The target is the crossover junction endodeoxyribonuclease RusA, from a family of enzymes that cut four-way DNA junctions. The site combines a helical surface with a neighbouring strand and loops, and it carries several aromatic side chains.

Target sequence: MTQIFIAGNVPSSKNSKRIARIKNKRGNIVATRLINSEVVEKYLKTYAFQWHFAGNVAEFHRQIKGKEKPYRIGFYFIRDSRRKFDYINAMQLPCDLMVKAGWIDDDNANEIIPVCLGYEVDKGNAGVRIEVLE

The starting design, an 81-residue minibinder: EDIVGPNQLEMTIEDKDGEKVEVQGVILPDDVVVNMTLVSGDVRVARLPLDKDESLRENIKRIRKEIKRLIDEAEEEEAAQ

Co-folded model of the target and the binder:
């Protein structure tokens, strides 16, 4: 619990992407692309740098030392409300950020087995605890 | 100096032996969460409250002193093992 904690309520992947239409000066659509939702963008801006903290990366690497792929990675969520969320989808953004920050090489089935350990509600202390399992 | 982004902290704290400990943190509305990478390589996490009656800079000065104390305590715990 106390060794790897990332503050911030983790958004569900069901709300992670939206379609953006890029318009020219005349208002005509000239491009369409998939961008992050406002909820995901706020999370990335506010909390994502924690995934790059050297201590977090090093502690995770210490926990996987001597273990073989796929690594079993436990996620325990601390939610900011009792509002329902999809546990499986909530692990998607963390896994993506772990790849980007160099915790793991990739998040496919040969590399990791994500495990939801459950959740609790603690409005002031929202976040996710991460641990490597046996 | 310690505030390196809108809500990001980075500090270097000298421990009781003069060794440098790297500290990285996130500033939240009501507190700060910090990672302290001890000289041993072990990582400690602390949540430290902000005082709404003080400026952010005054809070960080007080929090820096508390972090120093936590580092020194953690090192004593490791030495006793």
């Amino acid at each position: 619990m106390t060794q790897i904690f990332i503050a911030g309520n983790v958004p569900s992947s069901k709300n992670s992407k939206r379609i953006a239409r890029i318009k020219n000066k005349r208002g005509n659509i000239v491009a369409t692309r998939l961008i992050n939702s406002e909820v995901v963008e706020k999370y990335l801006k506010t909390y994502a740098f924690q995934w790059h903290f050297a201590g977090n990366v090093a502690e995770f690497h210490r926990q996987i030392k001597g273990k073989e792929k796929p690594y079993r990675i436990g996620f325990y969520f601390i939610r900011d409300s009792r509002r329902k969320f999809d546990y499986i989808n909530a692990m998607q953004l963390p896994c993506d950020l772990m790849v980007k920050a160099g915790w793991i090489d990739d998040d496919n089935a040969n590399e990791i087995i994500p495990v939801c350990l459950g959740y609790e509600v603690d409005k002031g202390n929202a976040g996710v605890r991460i641990e490597v399992l046996e | 100096e310690d505030i390196v982004g809108p809500n990001q902290l980075e500090m270097t704290i000298e421990d009781k032996d003069g060794e440098k400990v790297e500290v990285q943190g996130v500033i939240l509305p009501d507190d700060v969460v910090v990672n302290m990478t001890l000289v041993s390589g072990d990582v400690r996490v602390a949540r430290l409250p902000l005082d709404k009656d003080e400026s952010l800079r005054e809070n960080i000065k007080r929090i820096r002193k508390e972090i120093k104390r936590l580092i020194d305590e953690a090192e004593e715990e490791e030495a006793a093992q």

The binder meets the site mostly through its strands. Its Q8, Q24 and V26 lie against the target's F49, Q50 and F53, while its L28 and V33 rest on the target's A7 and F5. Each round ranks a variant against the working design, the best one so far. Nothing here was measured: structures and binding effects alike are computed.

Round 1 tries D42R, which is predicted to strengthen binding. On the binder's fourth strand, D42 has no stable partner, whereas R42 lies against the target's R62. Two positive charges would normally repel, but arginines can stack their flat ends, and that packing may outweigh the repulsion. D42R is carried forward.

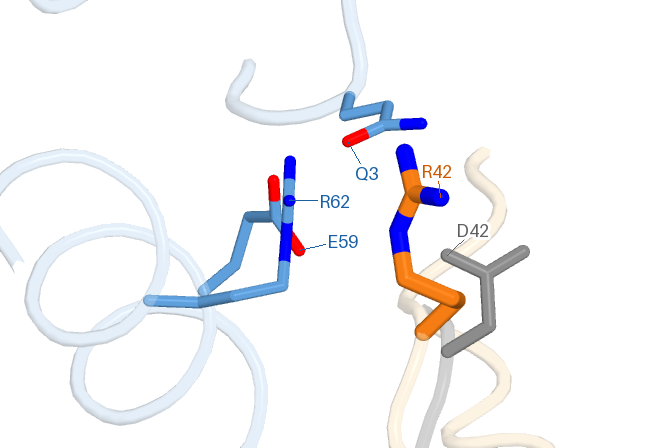
D42R, with the old side chain in gray, the new one in orange and target residues Q3, E59 and R62 in blue. The close-ups each come from a single predicted structure, whose polar contacts are dashed; the description keeps to bonds found in a majority of the models.

In round 2, D31K/V43A is predicted to bind more tightly. On the third strand, D31 only grazes the target's N125, while the longer lysine donates a hydrogen bond to the backbone of target G124. On the fourth, alanine keeps contact with target G55 but gives up E59. Binder R47 also trades target N125 for F5. The new bond is a plausible source of the gain, though the mutations cannot be judged separately. Both join the working design.

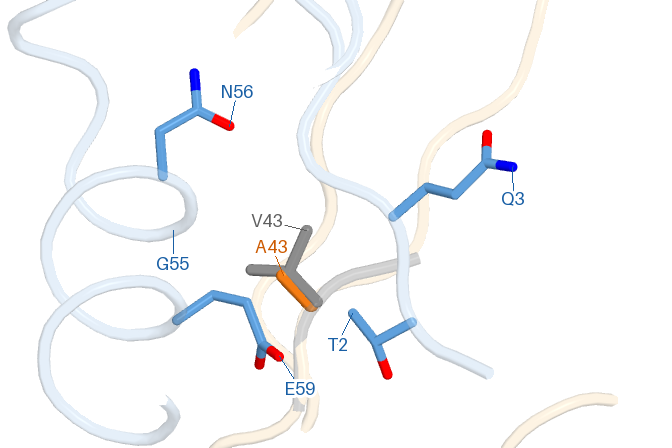
V43A beside target residues G55, N56 and E59.

Round 3 makes A43V/V45T, and computed binding goes down sharply. Valine regains the contact with target E59, and T45, further along the fourth strand, meets target F5, while binder N35 leaves target G55. A polar hydroxyl may be a poor neighbour for a phenyl ring, but the contacts hardly explain so large a drop. The pair is discarded.

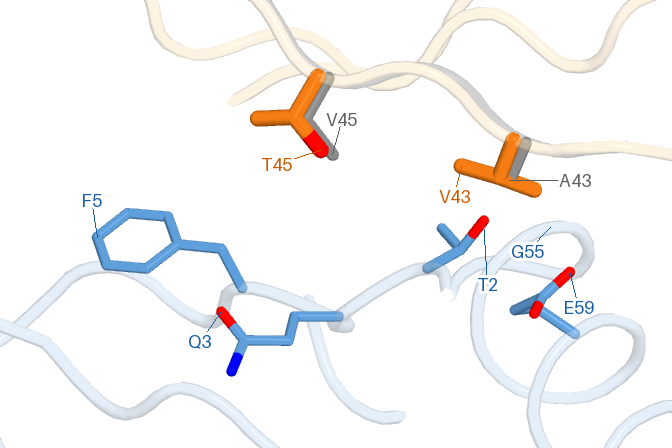
A43V/V45T with target residues Q3, F5, G55 and E59.

Q8F/G25M, in round 4, is predicted to be very harmful. In the working design, Q8 on the first strand rests on target F49, and G25 on the second skims F49 and F53. The variant cannot be placed reliably on the target, so there are no new contacts to interpret. Added bulk may disturb the binder's fold or fit.

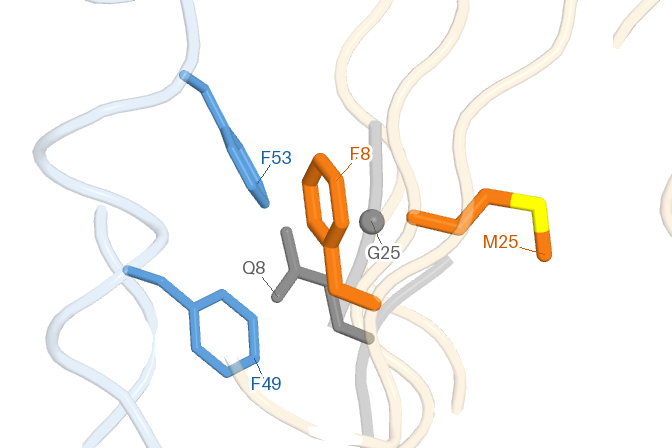
Q8F/G25M near target residues F49 and F53.

Round 5 tests A43N, and computed binding stays about level. Asparagine keeps the contact with target G55 and adds a hydrogen bond to the backbone of target Q3, while binder N35 loses touch with G55. A polar group must shed water to make such a bond, which may cancel the benefit. The working design keeps alanine.

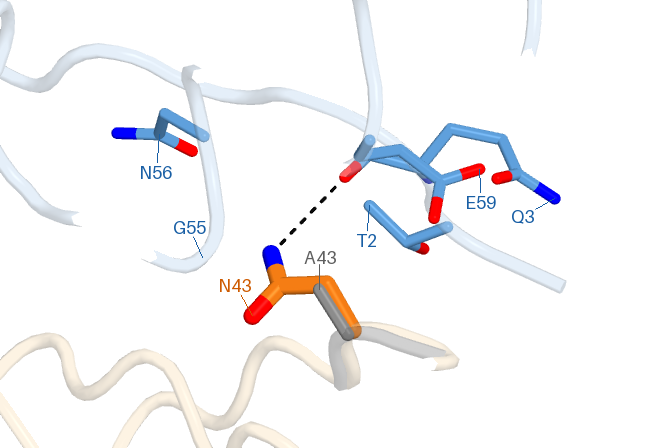
A43N among target residues Q3, G55 and E59.

With T37G/A43V in round 6, computed binding goes up. Position 37, on the third strand, makes only glancing contact near target G55 before and after. V43 touches target G55 and E59 and makes a backbone hydrogen bond to E59. Nearby, binder E22 settles on target F53, and binder Q24 moves its hydrogen bond from the backbone of target A54 to that of F49. Removing the threonine side chain may let the strands seat better, although neither mutation is isolated. Both are kept, and valine's presence here makes V45T the likelier culprit in round 3.

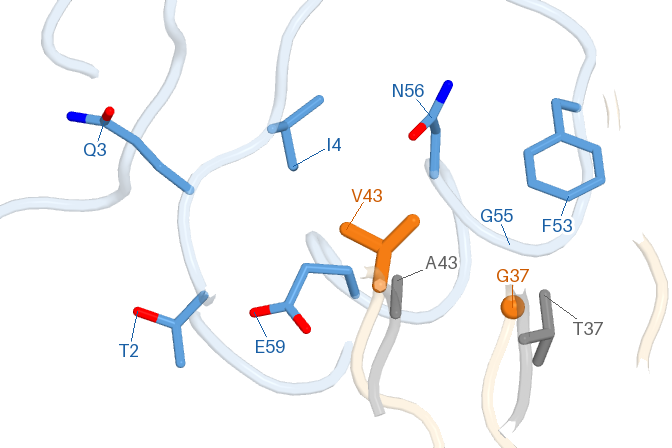
T37G/A43V facing target residues F53, G55, N56 and E59.

Round 7 introduces G25V, which is predicted to weaken binding. Valine brushes target F49 just as lightly as glycine does. The losses are elsewhere: binder V26 leaves target Y47, and binder N35 loses its hydrogen bond to the backbone of target F5. A side chain here probably nudges the strands out of position, which would also fit round 4. Glycine stays.

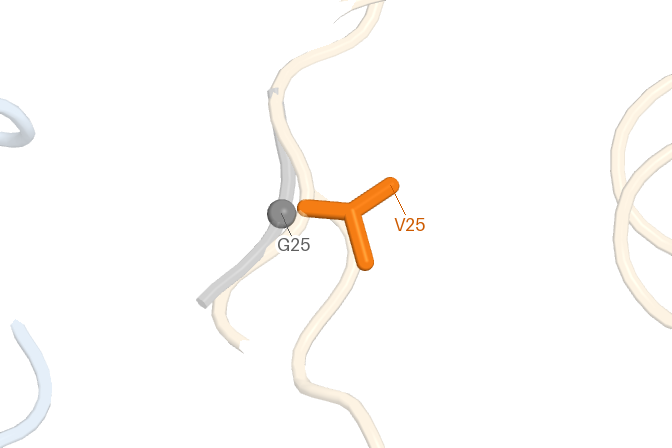
G25V, with no target residue near enough to be drawn.

R47I, in round 8, is predicted to be harmless but brings no gain. Both residues sit on the fourth strand at the fringe of the interface, scarcely reaching target N125. Some contacts around target F49 and F53 rearrange, with no net effect. The positive charge seems dispensable, but the working design is unchanged.

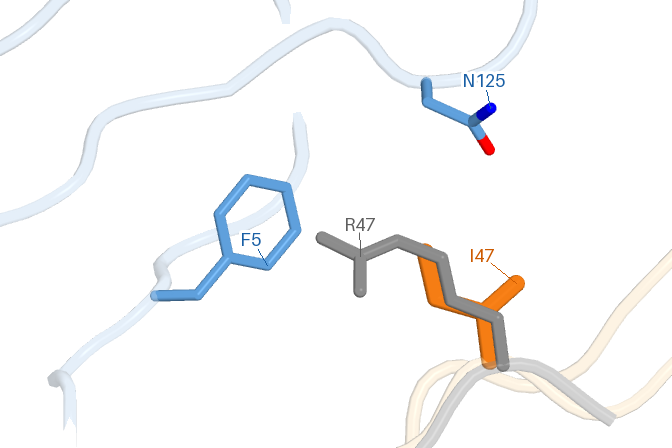
R47I next to target residues F5 and N125.

Round 9 combines N35Y/V43L, and the variant is predicted to bind more weakly. On the third strand, tyrosine preserves the bond to the backbone of target F5, lies against F5, F53 and N56, and adds a hydrogen bond to Q50. Leucine still touches target G55 and E59 but lacks valine's backbone bond to E59, and binder E22 and Q24 lose the contacts gained in round 6. The larger side chains may prop the surfaces apart despite their own contacts. Neither is kept.

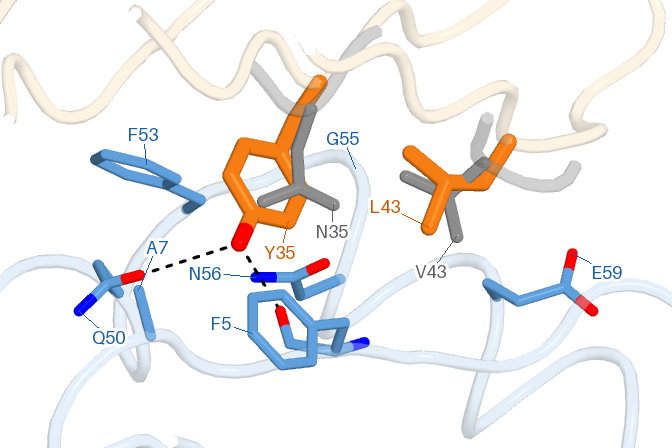
N35Y/V43L with target residues F5, Q50, F53, N56 and E59.

In round 10, Q8V/V33D sends computed binding far down. Position 8 still rests on target F49, but on the third strand D33 meets target A7 in place of F5, the ring that valine covers. Binder Q24 also loses its bond to the F49 backbone. Replacing a greasy contact with a charge that prefers water is the likelier cause, though Q8V may contribute. The pair is dropped.

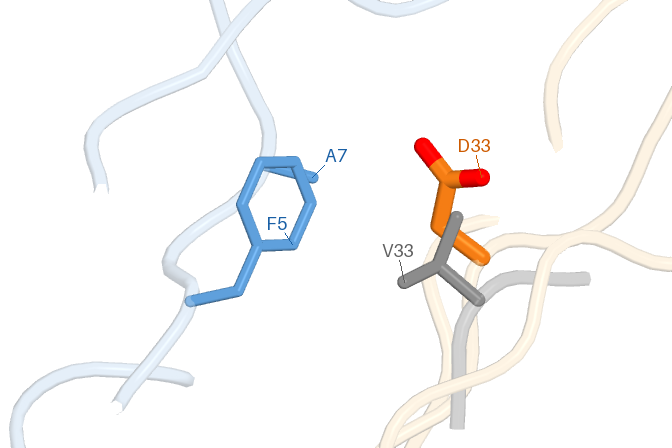
V33D beside target residues F5 and A7.

Round 11 makes the reversal R42D, which is predicted to weaken binding greatly. Aspartate abandons target R62 and hydrogen bonds to target T2, and the binder shifts on the site. On charge alone, aspartate would seem the better partner for R62. Together with round 1, this suggests that arginine's reach and packing matter more, and R42 remains.

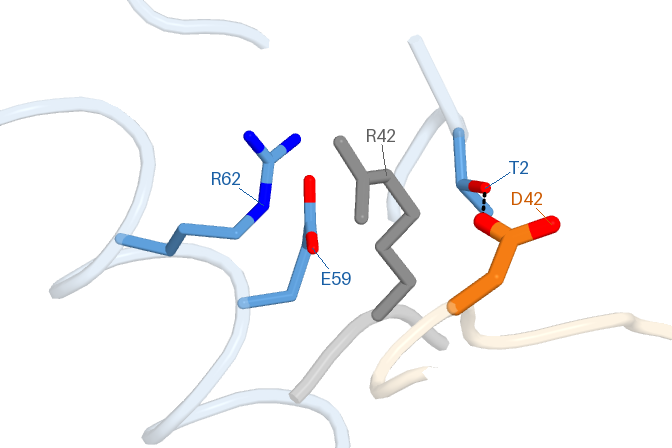
R42D with target residues T2, E59 and R62.

Q8A/G37Q, in round 12, is predicted to be harmful. Alanine keeps contact with target F49, and glutamine now presses on target G55, which glycine only skims. Binder E22 leaves target F53, and binder Q24 returns its hydrogen bond to target A54. Refilling position 37 may undo the seating reached in round 6, but the shorter side chain at 8 could also matter. The working design stands.

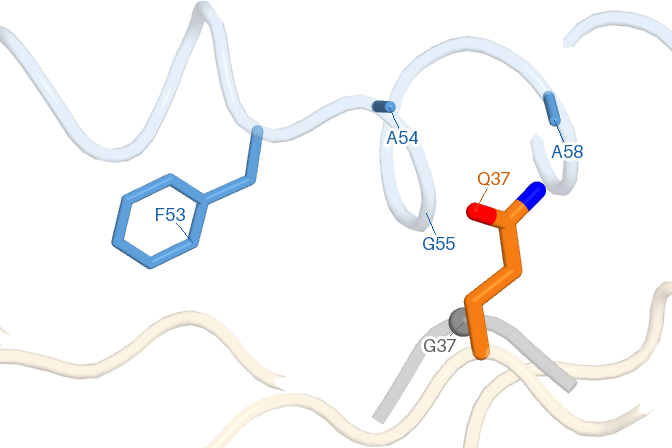
G37Q against target residues F53, A54, G55 and A58.

Round 13 tries V26N/K31L, a variant predicted to bind far more weakly. On the second strand, V26 nestles among the target's Y47, F49 and Q50. Asparagine keeps those neighbours and adds a bond to the backbone of target T46, but puts a polar amide in aromatic surroundings. Leucine cannot make the hydrogen bonds that K31 offers to target G124 and N125, and binder N35 loses its bond to target F5. Either mutation could be costly, and both are set aside.

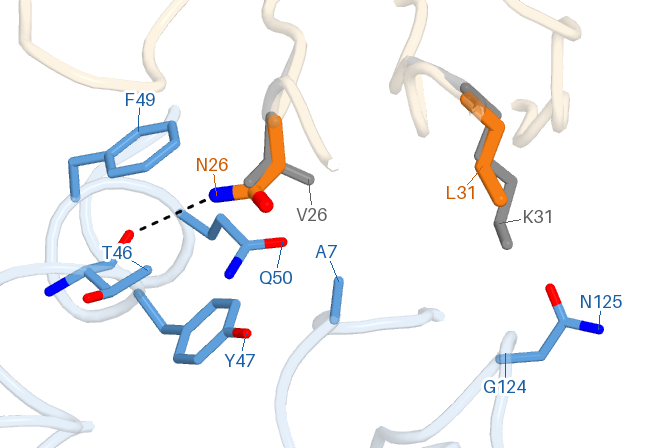
V26N/K31L with target residues T46, Y47, F49, Q50, G124 and N125.

With N7L/R44L in round 14, computed binding goes down. N7, in a binder loop, hydrogen bonds to the backbone of target T46, while leucine has no polar group for that job and finds no lasting contact. Position 44, on the fourth strand, goes from no stable partner to a faint touch on target M1. The lost loop bond is the more obvious explanation, though it is not tested alone. Neither mutation is retained.

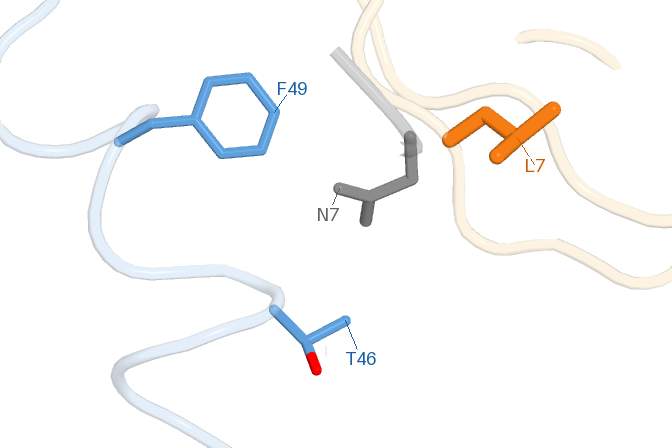
N7L near target residues T46 and F49.

Round 15 pairs V23R/R47M and is predicted to be severely harmful. Both original residues are peripheral, with V23 on the second strand grazing target F53 and R47 grazing target F5 and N125. No trustworthy bound arrangement emerges for the variant, so contacts cannot explain the loss. Since position 47 tolerates isoleucine, suspicion leans toward V23R, perhaps through the binder's own fold. The variant is dropped.

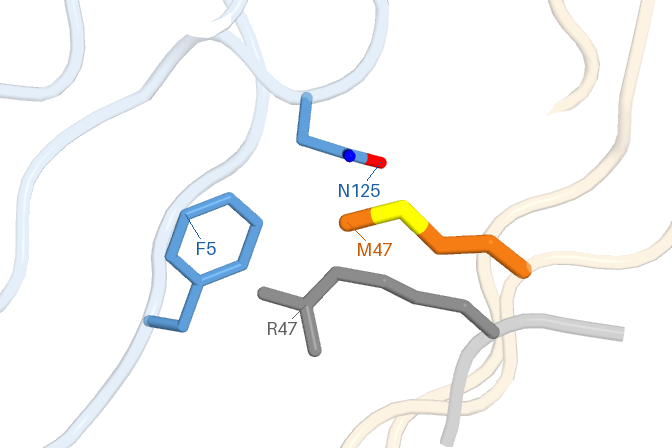
R47M beside target residues F5 and N125.

In round 16, G37Y/R47I is predicted to weaken binding. Tyrosine lies on target G55 and N56 and hydrogen bonds to N56, while isoleucine touches target N125. R47I alone is neutral in round 8, so the tyrosine is probably responsible. As in round 12, space at position 37 appears to be worth more than the contacts gained by filling it. The working design carries on without either mutation.

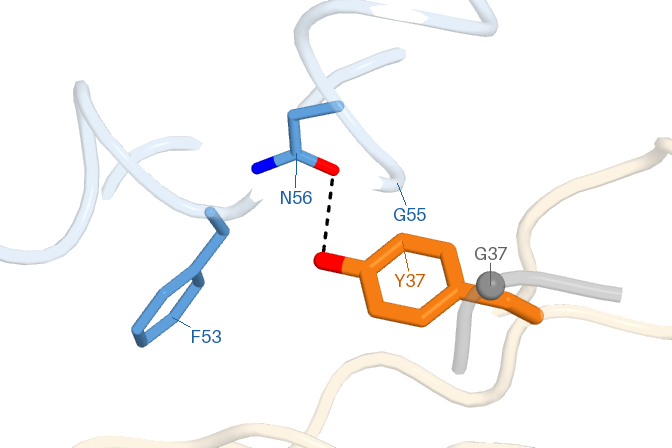
G37Y facing target residues F53, G55 and N56.

Round 17 tests E22S, which leaves computed binding essentially unchanged. On the second strand, serine touches target F53 just as glutamate does, and no other contacts change. Neither length nor negative charge seems essential here. With nothing gained, E22 stays.

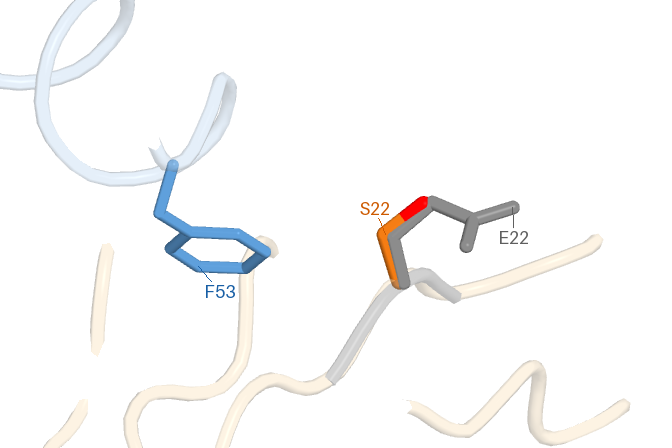
E22S next to target residue F53.

Q8A/K31F, in round 18, is predicted to bind more weakly. Alanine again holds on to target F49. Phenylalanine leans on target G124 but forfeits lysine's hydrogen bonds to G124 and N125. That fits round 13 in suggesting that this target loop prefers a hydrogen bond donor, although Q8A also appears in a weaker variant in round 12 and may share the blame. Both are left out.

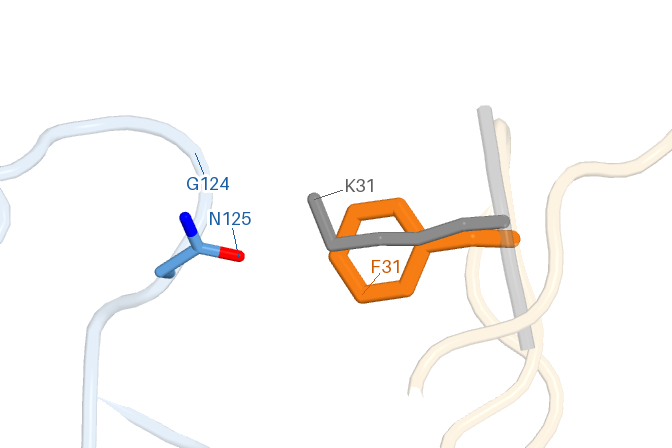
K31F with target residues G124 and N125.

Round 19 makes Q8H/L28H, which is predicted to be harmless. H8 takes over glutamine's contact with target F49. Position 28, on the second strand, stays marginal, exchanging a light touch on target Y47 for one on A7. Binder V26 gains contact with target A7 and binder N35 bonds to target N56, without a net benefit, so the pair is not adopted.

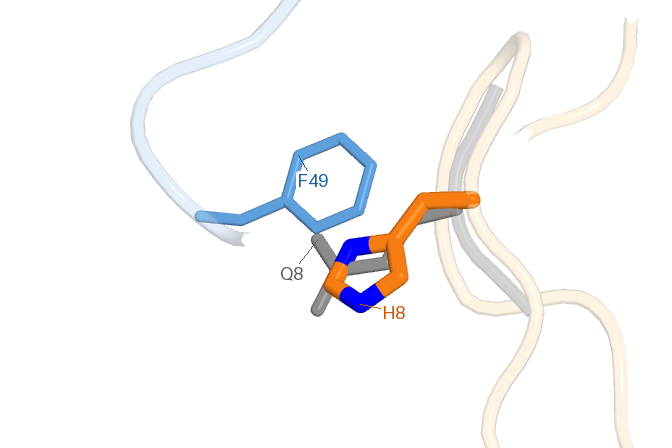
Q8H against target residue F49.

The best design overall is the one from round 6, which is predicted to bind far more tightly than the start and has a confidently modelled interface. It carries D31K/T37G/D42R, with position 43 back at its original valine.

Final sequence: EDIVGPNQLEMTIEDKDGEKVEVQGVILPDKVVVNMGLVSGRVRVARLPLDKDESLRENIKRIRKEIKRLIDEAEEEEAAQ

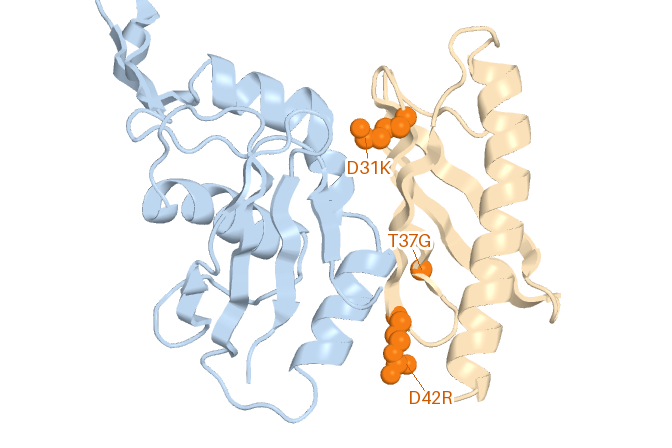
The whole final complex, with the target in pale blue, the binder in pale orange and the side chains that differ from the start as orange spheres.

The predictions favor a binder that covers this target's aromatic residues with compact, nonpolar side chains: binder V26 against target Y47 and F49, and binder V33 and V45 against target F5. Binder V43 extends that surface to target G55 and E59. Around it they favor polar side chains that reach the target's backbone, with binder N7 bonding to T46, Q24 to F49, N35 to F5 and K31 to G124. Most of these preferences are inferred from contacts or paired mutations. The most direct evidence supports arginine at binder position 42, despite the like charge of target R62, and glycine at 25. Glycine also looks preferable at 37.

Binder positions 22 and 47 have some freedom, and 8 and 28 accept histidine together. The predictions argue against bulk at 25 or 37 and aspartate at 42 and, less directly, against polar replacements for the valines at 26, 33 and 45 or greasy replacements for N7 and K31. On this surface, they favor preserving the fit of the binder's strands over adding contacts with larger side chains.